Designing a small helical binder for a bacterial cyclase

A phenylalanine set among alanines marks this site on the target, a bacterial cyclase, with lysines and acidic side chains around it. The binder is a 92-residue miniprotein that meets the site with two helices. All structures and outcomes here are computed by a model, and none is measured in an assay.

Target sequence: MIRMVCRNKVADFAKWKSVFDSHSEAHNKAGLSLEDLWRGVEDSNEVVFIFKVADLDKAKAFISAPDAKEAGDRSGVIEGNYWFVE

Starting binder: SRAEIRRLERQERDARREIPYFRRQIPESKEFLRELRAELRELIESGADPEEIEETREQIRLTRRYIRSLREMIGETIEELREKIRERRELQ

Predicted starting complex, target first:
């Protein structure tokens, strides 16, 4: 099972989470189903979350699109990393 | 039941919101695709590093895949909306 492990440093968790949740159906339609989400113990604006990935190529296309950057900017993502793992 | 009708009404509302969201992404992605193609042409003409050229080609491929995915997701969402409307009407 392929997973996408994501780490975002965000300006404000509540704002970020609101935007993130509003995209939950878009994630699902892109083959990304949320498995886990955690907040950093020492920095609660560090967010780590994991998606199950149903279609790797579709997921790569989704995260590379200009609307992914726009959503990140709107939600207050300061920096982020992701890894596809199996 | 009333709970089933409320669930279906929520799903219909969500689908109605998703369709314009996905549709809006298509012209934005097409513009990005045009920019990437122009960038690729410039990289090739300037003799850029093969790795940089390959990265741009991959971005073009992914952007085309995304546009195709958007069209598929729009169609799926429209069909889901039609099905939820039908199910709700049968319960009412």
């Amino acid at each position: 099972m392929i997973r996408m492990v994501c780490r975002n440093k965000v300006a404000d968790f509540a704002k970020w989470k609101s935007v993130f949740d509003s995209h939950s159906e878009a994630h699902n339609k892109a083959g990304l189903s949320l498995e886990d989400l955690w907040r950093g113990v020492e920095d609660s604006n560090e967010v780590v979350f994991i998606f199950k990935v149903a279609d790797l190529d579709k997921a790569k296309a989704f995260i590379s699109a200009p609307d992914a950057k726009e959503a990140g900017d709107r939600s207050g993502v300061i920096e982020g990393n992701y890894w596809f793992v199996e | 039941s009333r709970a089933e009708i409320r669930r279906l009404e929520r799903q219909e509302r969500d689908a109605r919101r998703e369709i314009p969201y996905f549709r809006r992404q298509i012209p934005e992605s097409k513009e990005f695709l045009r920019e990437l193609r122009a960038e690729l042409r410039e990289l090739i003409e300037s003799g850029a590093d093969p790795e940089e050229i390959e990265e741009t080609r991959e971005q073009i491929r992914l952007t085309r895949r995304y546009i195709r995915s958007l069209r598929e997701m729009i169609g799926e969402t429209i069909e889901e909306l039609r099905e939820k409307i039908r199910e709700r009407r049968e319960l009412q």

Each mutant is built on, and compared with, the best design so far, called the current lead. Swaps always refer to binder residues.

1. F32Y adds a hydroxyl to a first-helix ring that rests against target P66. Is the swap beneficial, detrimental or neutral? Result: beneficial, by prediction, and the mutant becomes the current lead. Y32 keeps the proline contact, while binder Q59 gains hydrogen bonds to target S64, including its backbone. Aromatic rings sit well against proline, but the new bonds form elsewhere, so the benefit may be indirect.

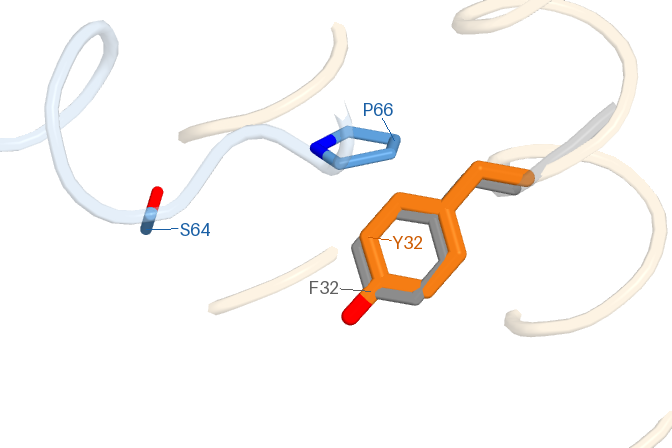
F32Y beside target S64 and P66, with the old side chain gray, the new one orange and target residues blue. These views use one predicted model apiece and draw its polar contacts as dashes; the discussion ignores those that don't recur across predictions.

2. R68K exchanges one positive side chain for another at a second-helix position with no lasting target contact. Does it enhance binding? Result: no, predicted binding is about the same, and R68 stays. The lysine finds no partner either, which probably explains the indifference.

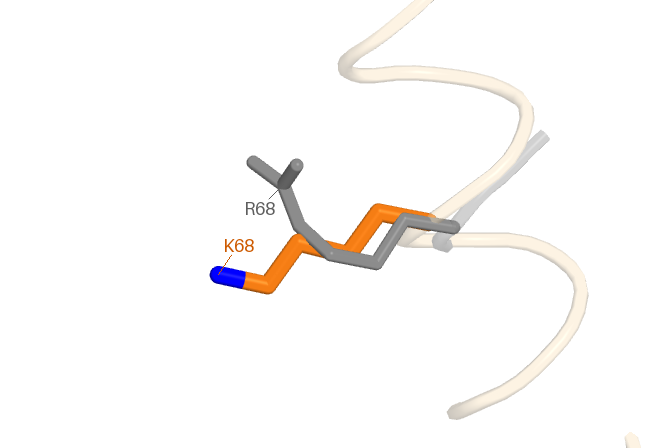
R68K, with no target residue near enough to draw.

3. Y66W enlarges a second-helix ring that lies against target A61, F62 and A65. Does it make the binder stickier? Result: yes, stickier in the model, and W66 joins the current lead. Tryptophan touches the same residues, and binder L62 now reaches target S64. Binder Y21 and Q59 lose hydrogen bonds to target H23 and S64, respectively, and binder E18 loses its packing with target E25. The broader ring probably covers this nonpolar patch well enough to outweigh those losses.

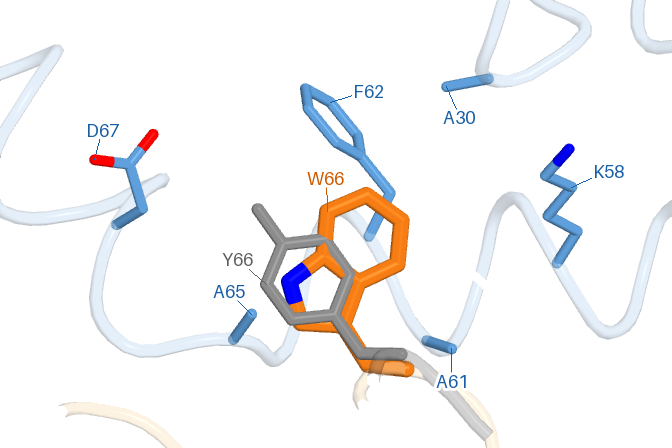
Y66W among target A30, K58, A61, F62, A65 and D67.

4. Q25W replaces a first-helix glutamine that leans on target D67. Is it likely to harm binding? Result: yes, the predicted harm is large, and Q25 stays. W25 spreads across target P66, D67 and E70, and binder W66 gains a hydrogen bond to D67, but binder Y21 loses its own bond and packing with that aspartate. A bulky ring may crowd this acidic edge, so touching more residues need not help.

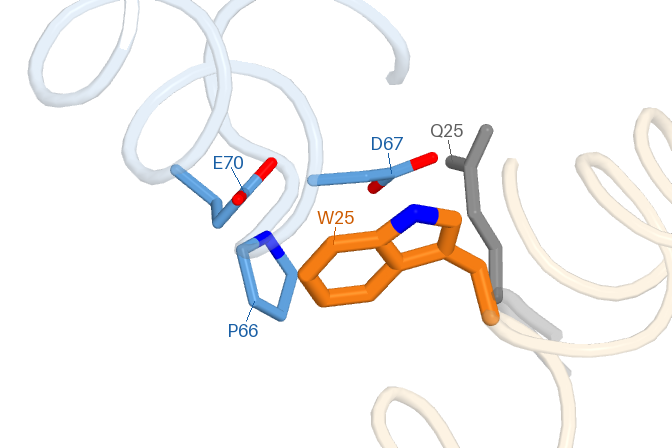
Q25W beside target P66, D67 and E70.

5. Q25H+S29Y+W66L alters the glutamine by target D67, a serine that only grazes target P66, and the tryptophan on the nonpolar patch. True or false: the mutant binds less well than the current lead? Result: true, it is predicted to bind far less well and is dropped. The model cannot place it reliably on the target. Losing the large ring is a plausible cause, though the swaps cannot be judged separately.

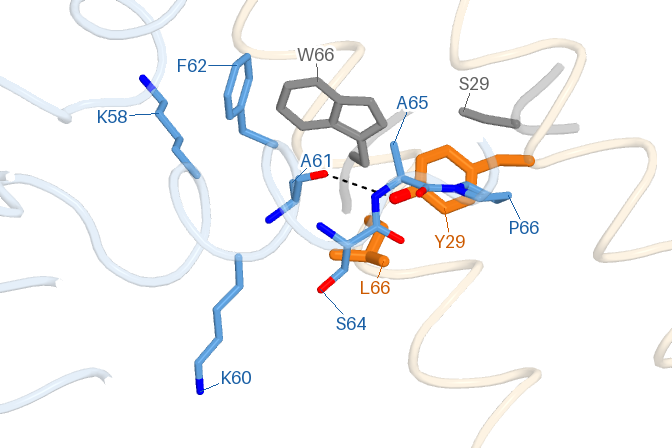
W66L and S29Y with target K58, K60, A61, F62, S64, A65 and P66.

6. T56V trades a hydroxyl for a methyl at a second-helix position that makes no regular contact with the target. Does it damage binding? Result: it doesn't; computed binding holds about steady, and the current lead is unchanged. Valine is similar in size and also stays clear of the target.

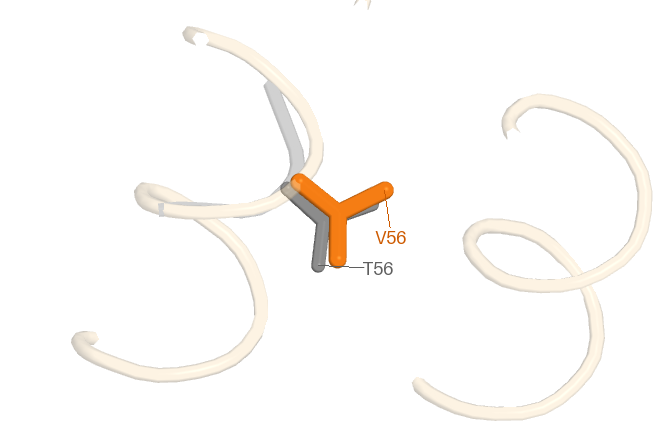
T56V, with no target residue close enough to show.

7. M73A shortens a second-helix methionine that lies against target K29. Which label fits: beneficial, detrimental or neutral? Result: detrimental, by prediction, so M73 stays. Alanine still touches K29, but binder E18 loses its salt bridge to that lysine. Binder L62 and S69 lose contact with target S64 and K58, respectively, although binder E72 gains a salt bridge to K58. The long methionine may help hold K29 where its partners can reach it.

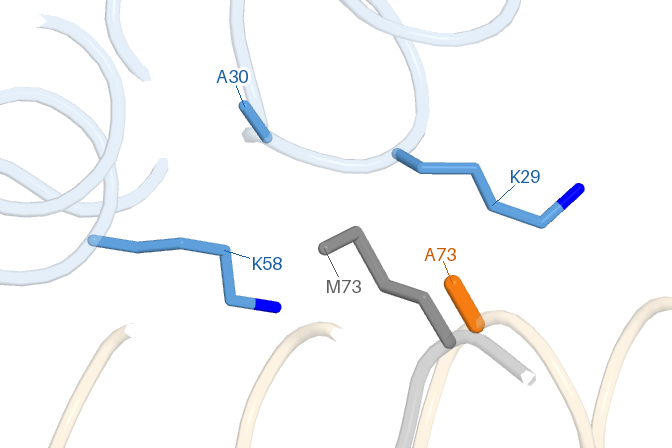
M73A near target K29, A30 and K58.

8. S69T adds a methyl to a second-helix serine nestled against target K58. Does this mutant enhance binding? Result: no, it greatly reduces predicted binding and is set aside. T69 still touches K58, while binder Y21 regains its hydrogen bond to target H23 and binder E18 its packing with target E25. These contacts do not explain the drop.

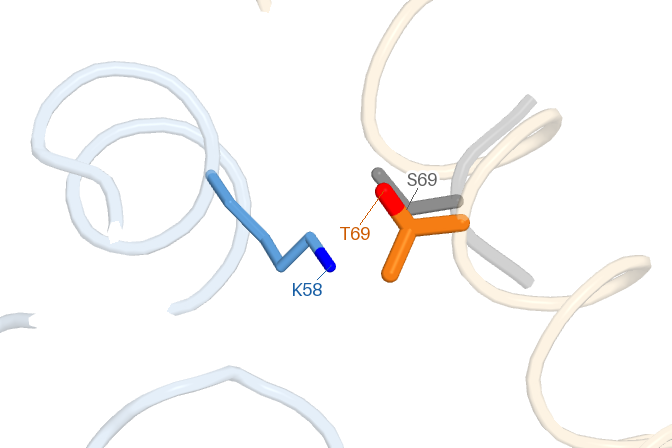
S69T next to target K58.

9. E28R reverses the charge of a first-helix glutamate that sits near the likewise negative target D67 and E70. Is the binder stickier for it? Result: no, it is modelled as much less sticky, and E28 stays. R28 forms salt bridges with both acids, yet binder Y21 loses its packing against D67. Exposed salt bridges often gain little over contact with water, and this arginine may disturb a more useful arrangement.

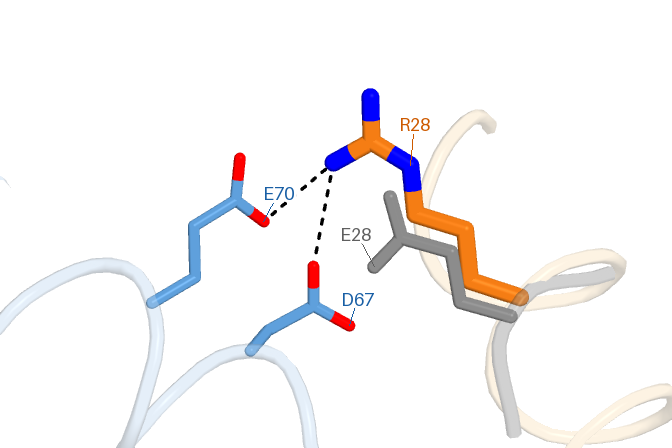
E28R facing target D67 and E70.

10. E18L+Q25R+L62Q replaces the glutamate paired with target K29, the glutamine by target D67, and a leucine touching target K60, A61 and S64. Is harm to binding likely? Result: yes, severe harm is predicted, and the mutant is discarded. No trustworthy docked arrangement emerges. Removing a salt bridge and making a nonpolar contact polar could both contribute, but no swap is isolated.

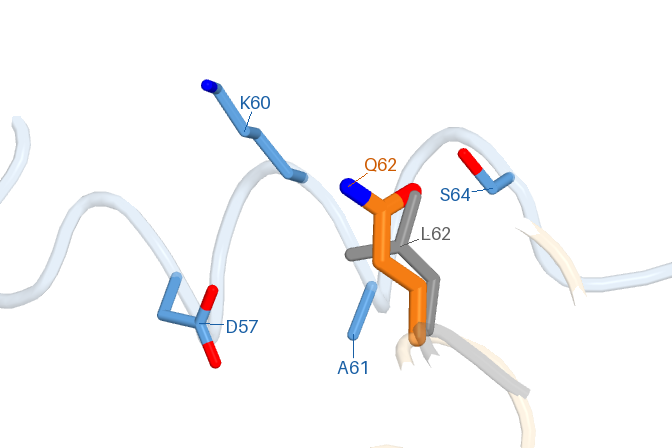
L62Q, laid onto the earlier design's pose, with target D57, K60, A61 and S64.

11. F22Y+M73S+T77I changes the binder around target K29: F22 touches it and target A26, M73 lies against it, and T77 hydrogen-bonds to it. True or false: the mutant falls short of the current lead? Result: true, it is expected to bind less well and is not kept. Y22 touches K29 but leaves A26, S73 only brushes the lysine, and I77 contacts it without a hydrogen bond. The salt bridge from binder E18 disappears, as with M73A, suggesting again that the lysine's surroundings matter.

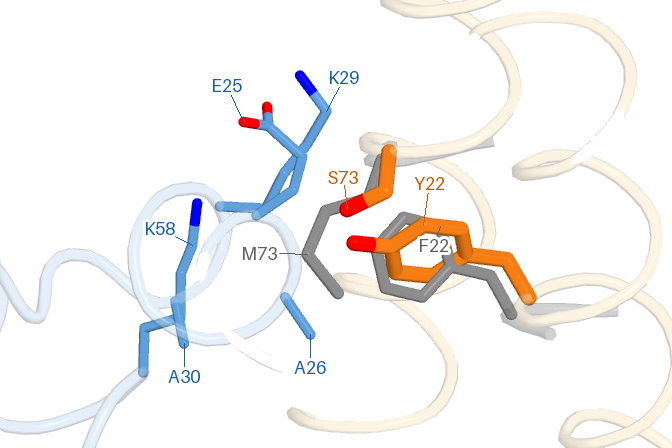
F22Y and M73S with target E25, A26, K29, A30 and K58.

12. Q25R+L62E+R65F changes the glutamine by target D67, the leucine over target K60, A61 and S64, and an arginine that pairs with target D55 and D57 while touching K58 and A61. Does the combination damage binding? Result: it does; predicted binding suffers badly, and the current lead stands. The binder's placement becomes uncertain. A charge at position 62 may suit the surface around target A61 poorly, though either of the other swaps could be responsible.

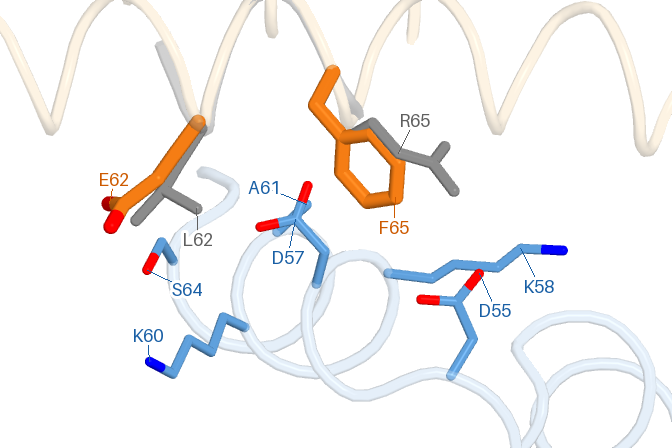
R65F and L62E, laid onto the earlier design's pose, with target D55, D57, K58, K60, A61 and S64.

13. W66V puts a small, branched side chain in place of the ring on target A61, F62 and A65. Is that beneficial, detrimental or neutral? Result: strongly detrimental in the prediction, so W66 stays. The model finds no dependable way to seat the binder. Valine is nonpolar too, but probably too short to cover the patch that tyrosine and tryptophan reach.

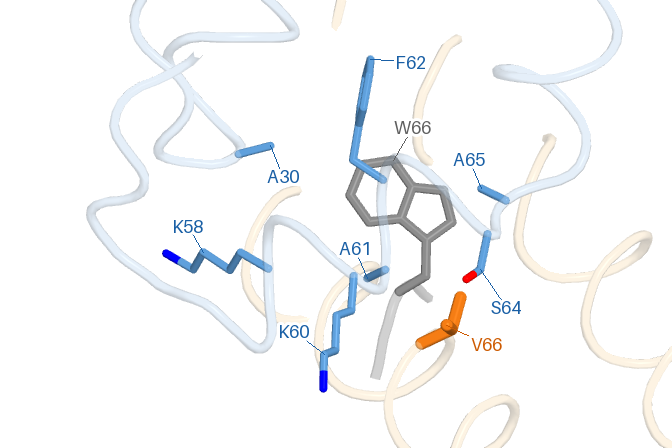
W66V with target A30, K58, K60, A61, F62, S64 and A65.

14. R24Y replaces a first-helix arginine that has no persistent target contact. Does it enhance binding? Result: no, it reduces predicted binding, and R24 stays. Tyrosine makes no lasting contact either, so the contacts leave this loss unexplained.

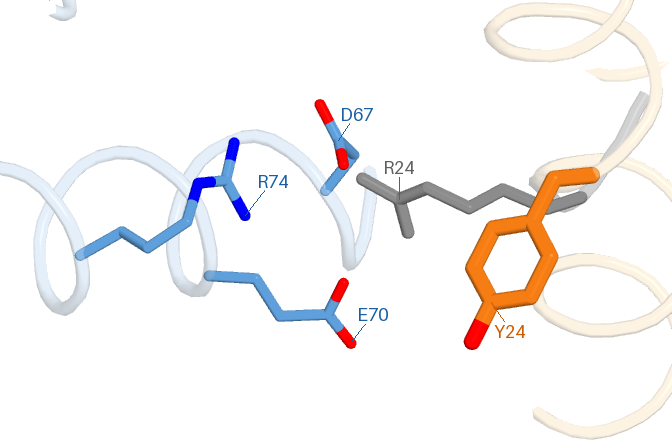
R24Y with target D67, E70 and R74.

15. T56V+R65I+S69T changes the second helix at the threonine clear of the target, the arginine paired with target D55 and D57, and the serine against target K58. Does it make the binder stickier? Result: yes, stickier by prediction, and all three swaps enter the current lead. V56 stays clear, I65 gives up the salt bridges and rests on target D57 and A61, and T69 touches K58. Binder E72 now pairs with K58, and binder Y21 and Q59 regain hydrogen bonds to target H23 and S64, though binder L62 loses S64. Alone, T56V was neutral and S69T much worse, so the swaps appear to depend on each other. Perhaps removing the arginine lets K58 settle beside T69 and E72, but R65I is never tested alone.

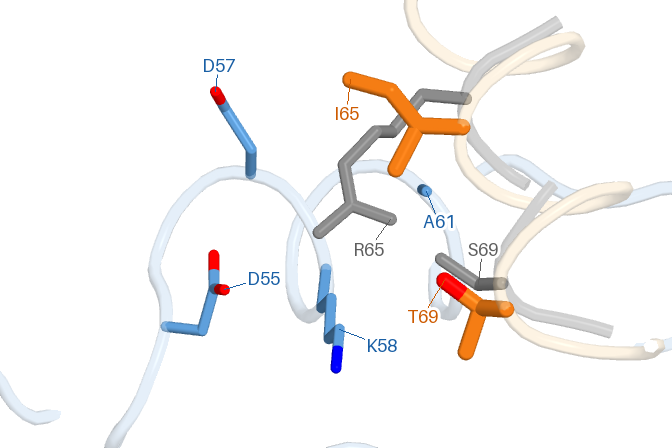
R65I and S69T with target D55, D57, K58 and A61.

16. L62A+E76D+E80R alters the leucine on target K60 and A61, a glutamate that skims target K29, and another that forms a salt bridge with it. Is this likely to be harmful? Result: yes, very harmful in the model, and the current lead is retained. No reliable complex is predicted. Trimming the leucine and putting a positive charge near K29 are both plausible causes, and this mutant cannot separate them.

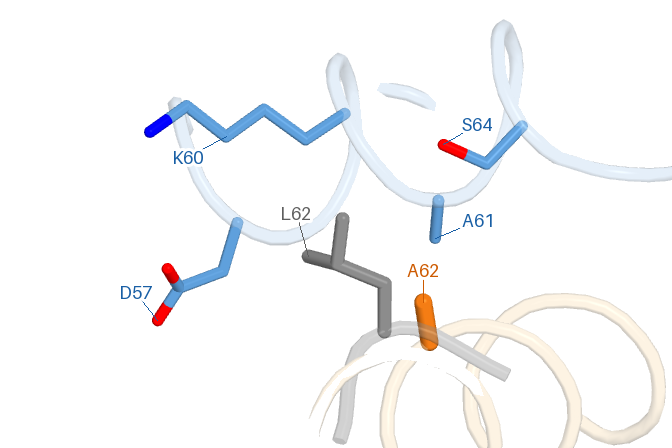
L62A with target D57, K60, A61 and S64.

The best design overall is mutant 15, carrying F32Y+T56V+R65I+Y66W+S69T. It is predicted to bind far better than the starting binder, with a confidently modelled interface.

Final binder: SRAEIRRLERQERDARREIPYFRRQIPESKEYLRELRAELRELIESGADPEEIEEVREQIRLTRIWIRTLREMIGETIEELREKIRERRELQ

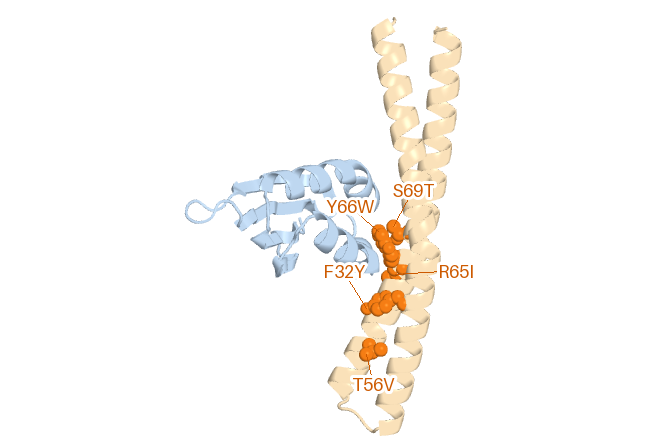
The final complex, with the target pale blue, the binder pale orange and side chains that differ from the start as orange spheres.

The predictions favor a large aromatic at binder position 66, with tryptophan the best tried, over target A61, F62 and A65. They also favor tyrosine at 32 against target P66, and I65 with T69 near target K58 when introduced together with V56. Binder L62 seems worth keeping beside target A61, although it was only changed in combinations.

Around target K29, the favored design keeps the long M73, the hydrogen-bonding T77 and the acidic E18 and E80. Binder R61 and E72 pair with target D57 and K58, and binder Q59 hydrogen-bonds to target S64. At the acidic edge, binder Y21 bonds to target H23 and D67, with binder Q25 and E28 left in place. The predictions argue against shrinking binder positions 66 or 73, adding S69T alone, putting tyrosine at 24, or seeking extra contacts with tryptophan at 25 or arginine at 28.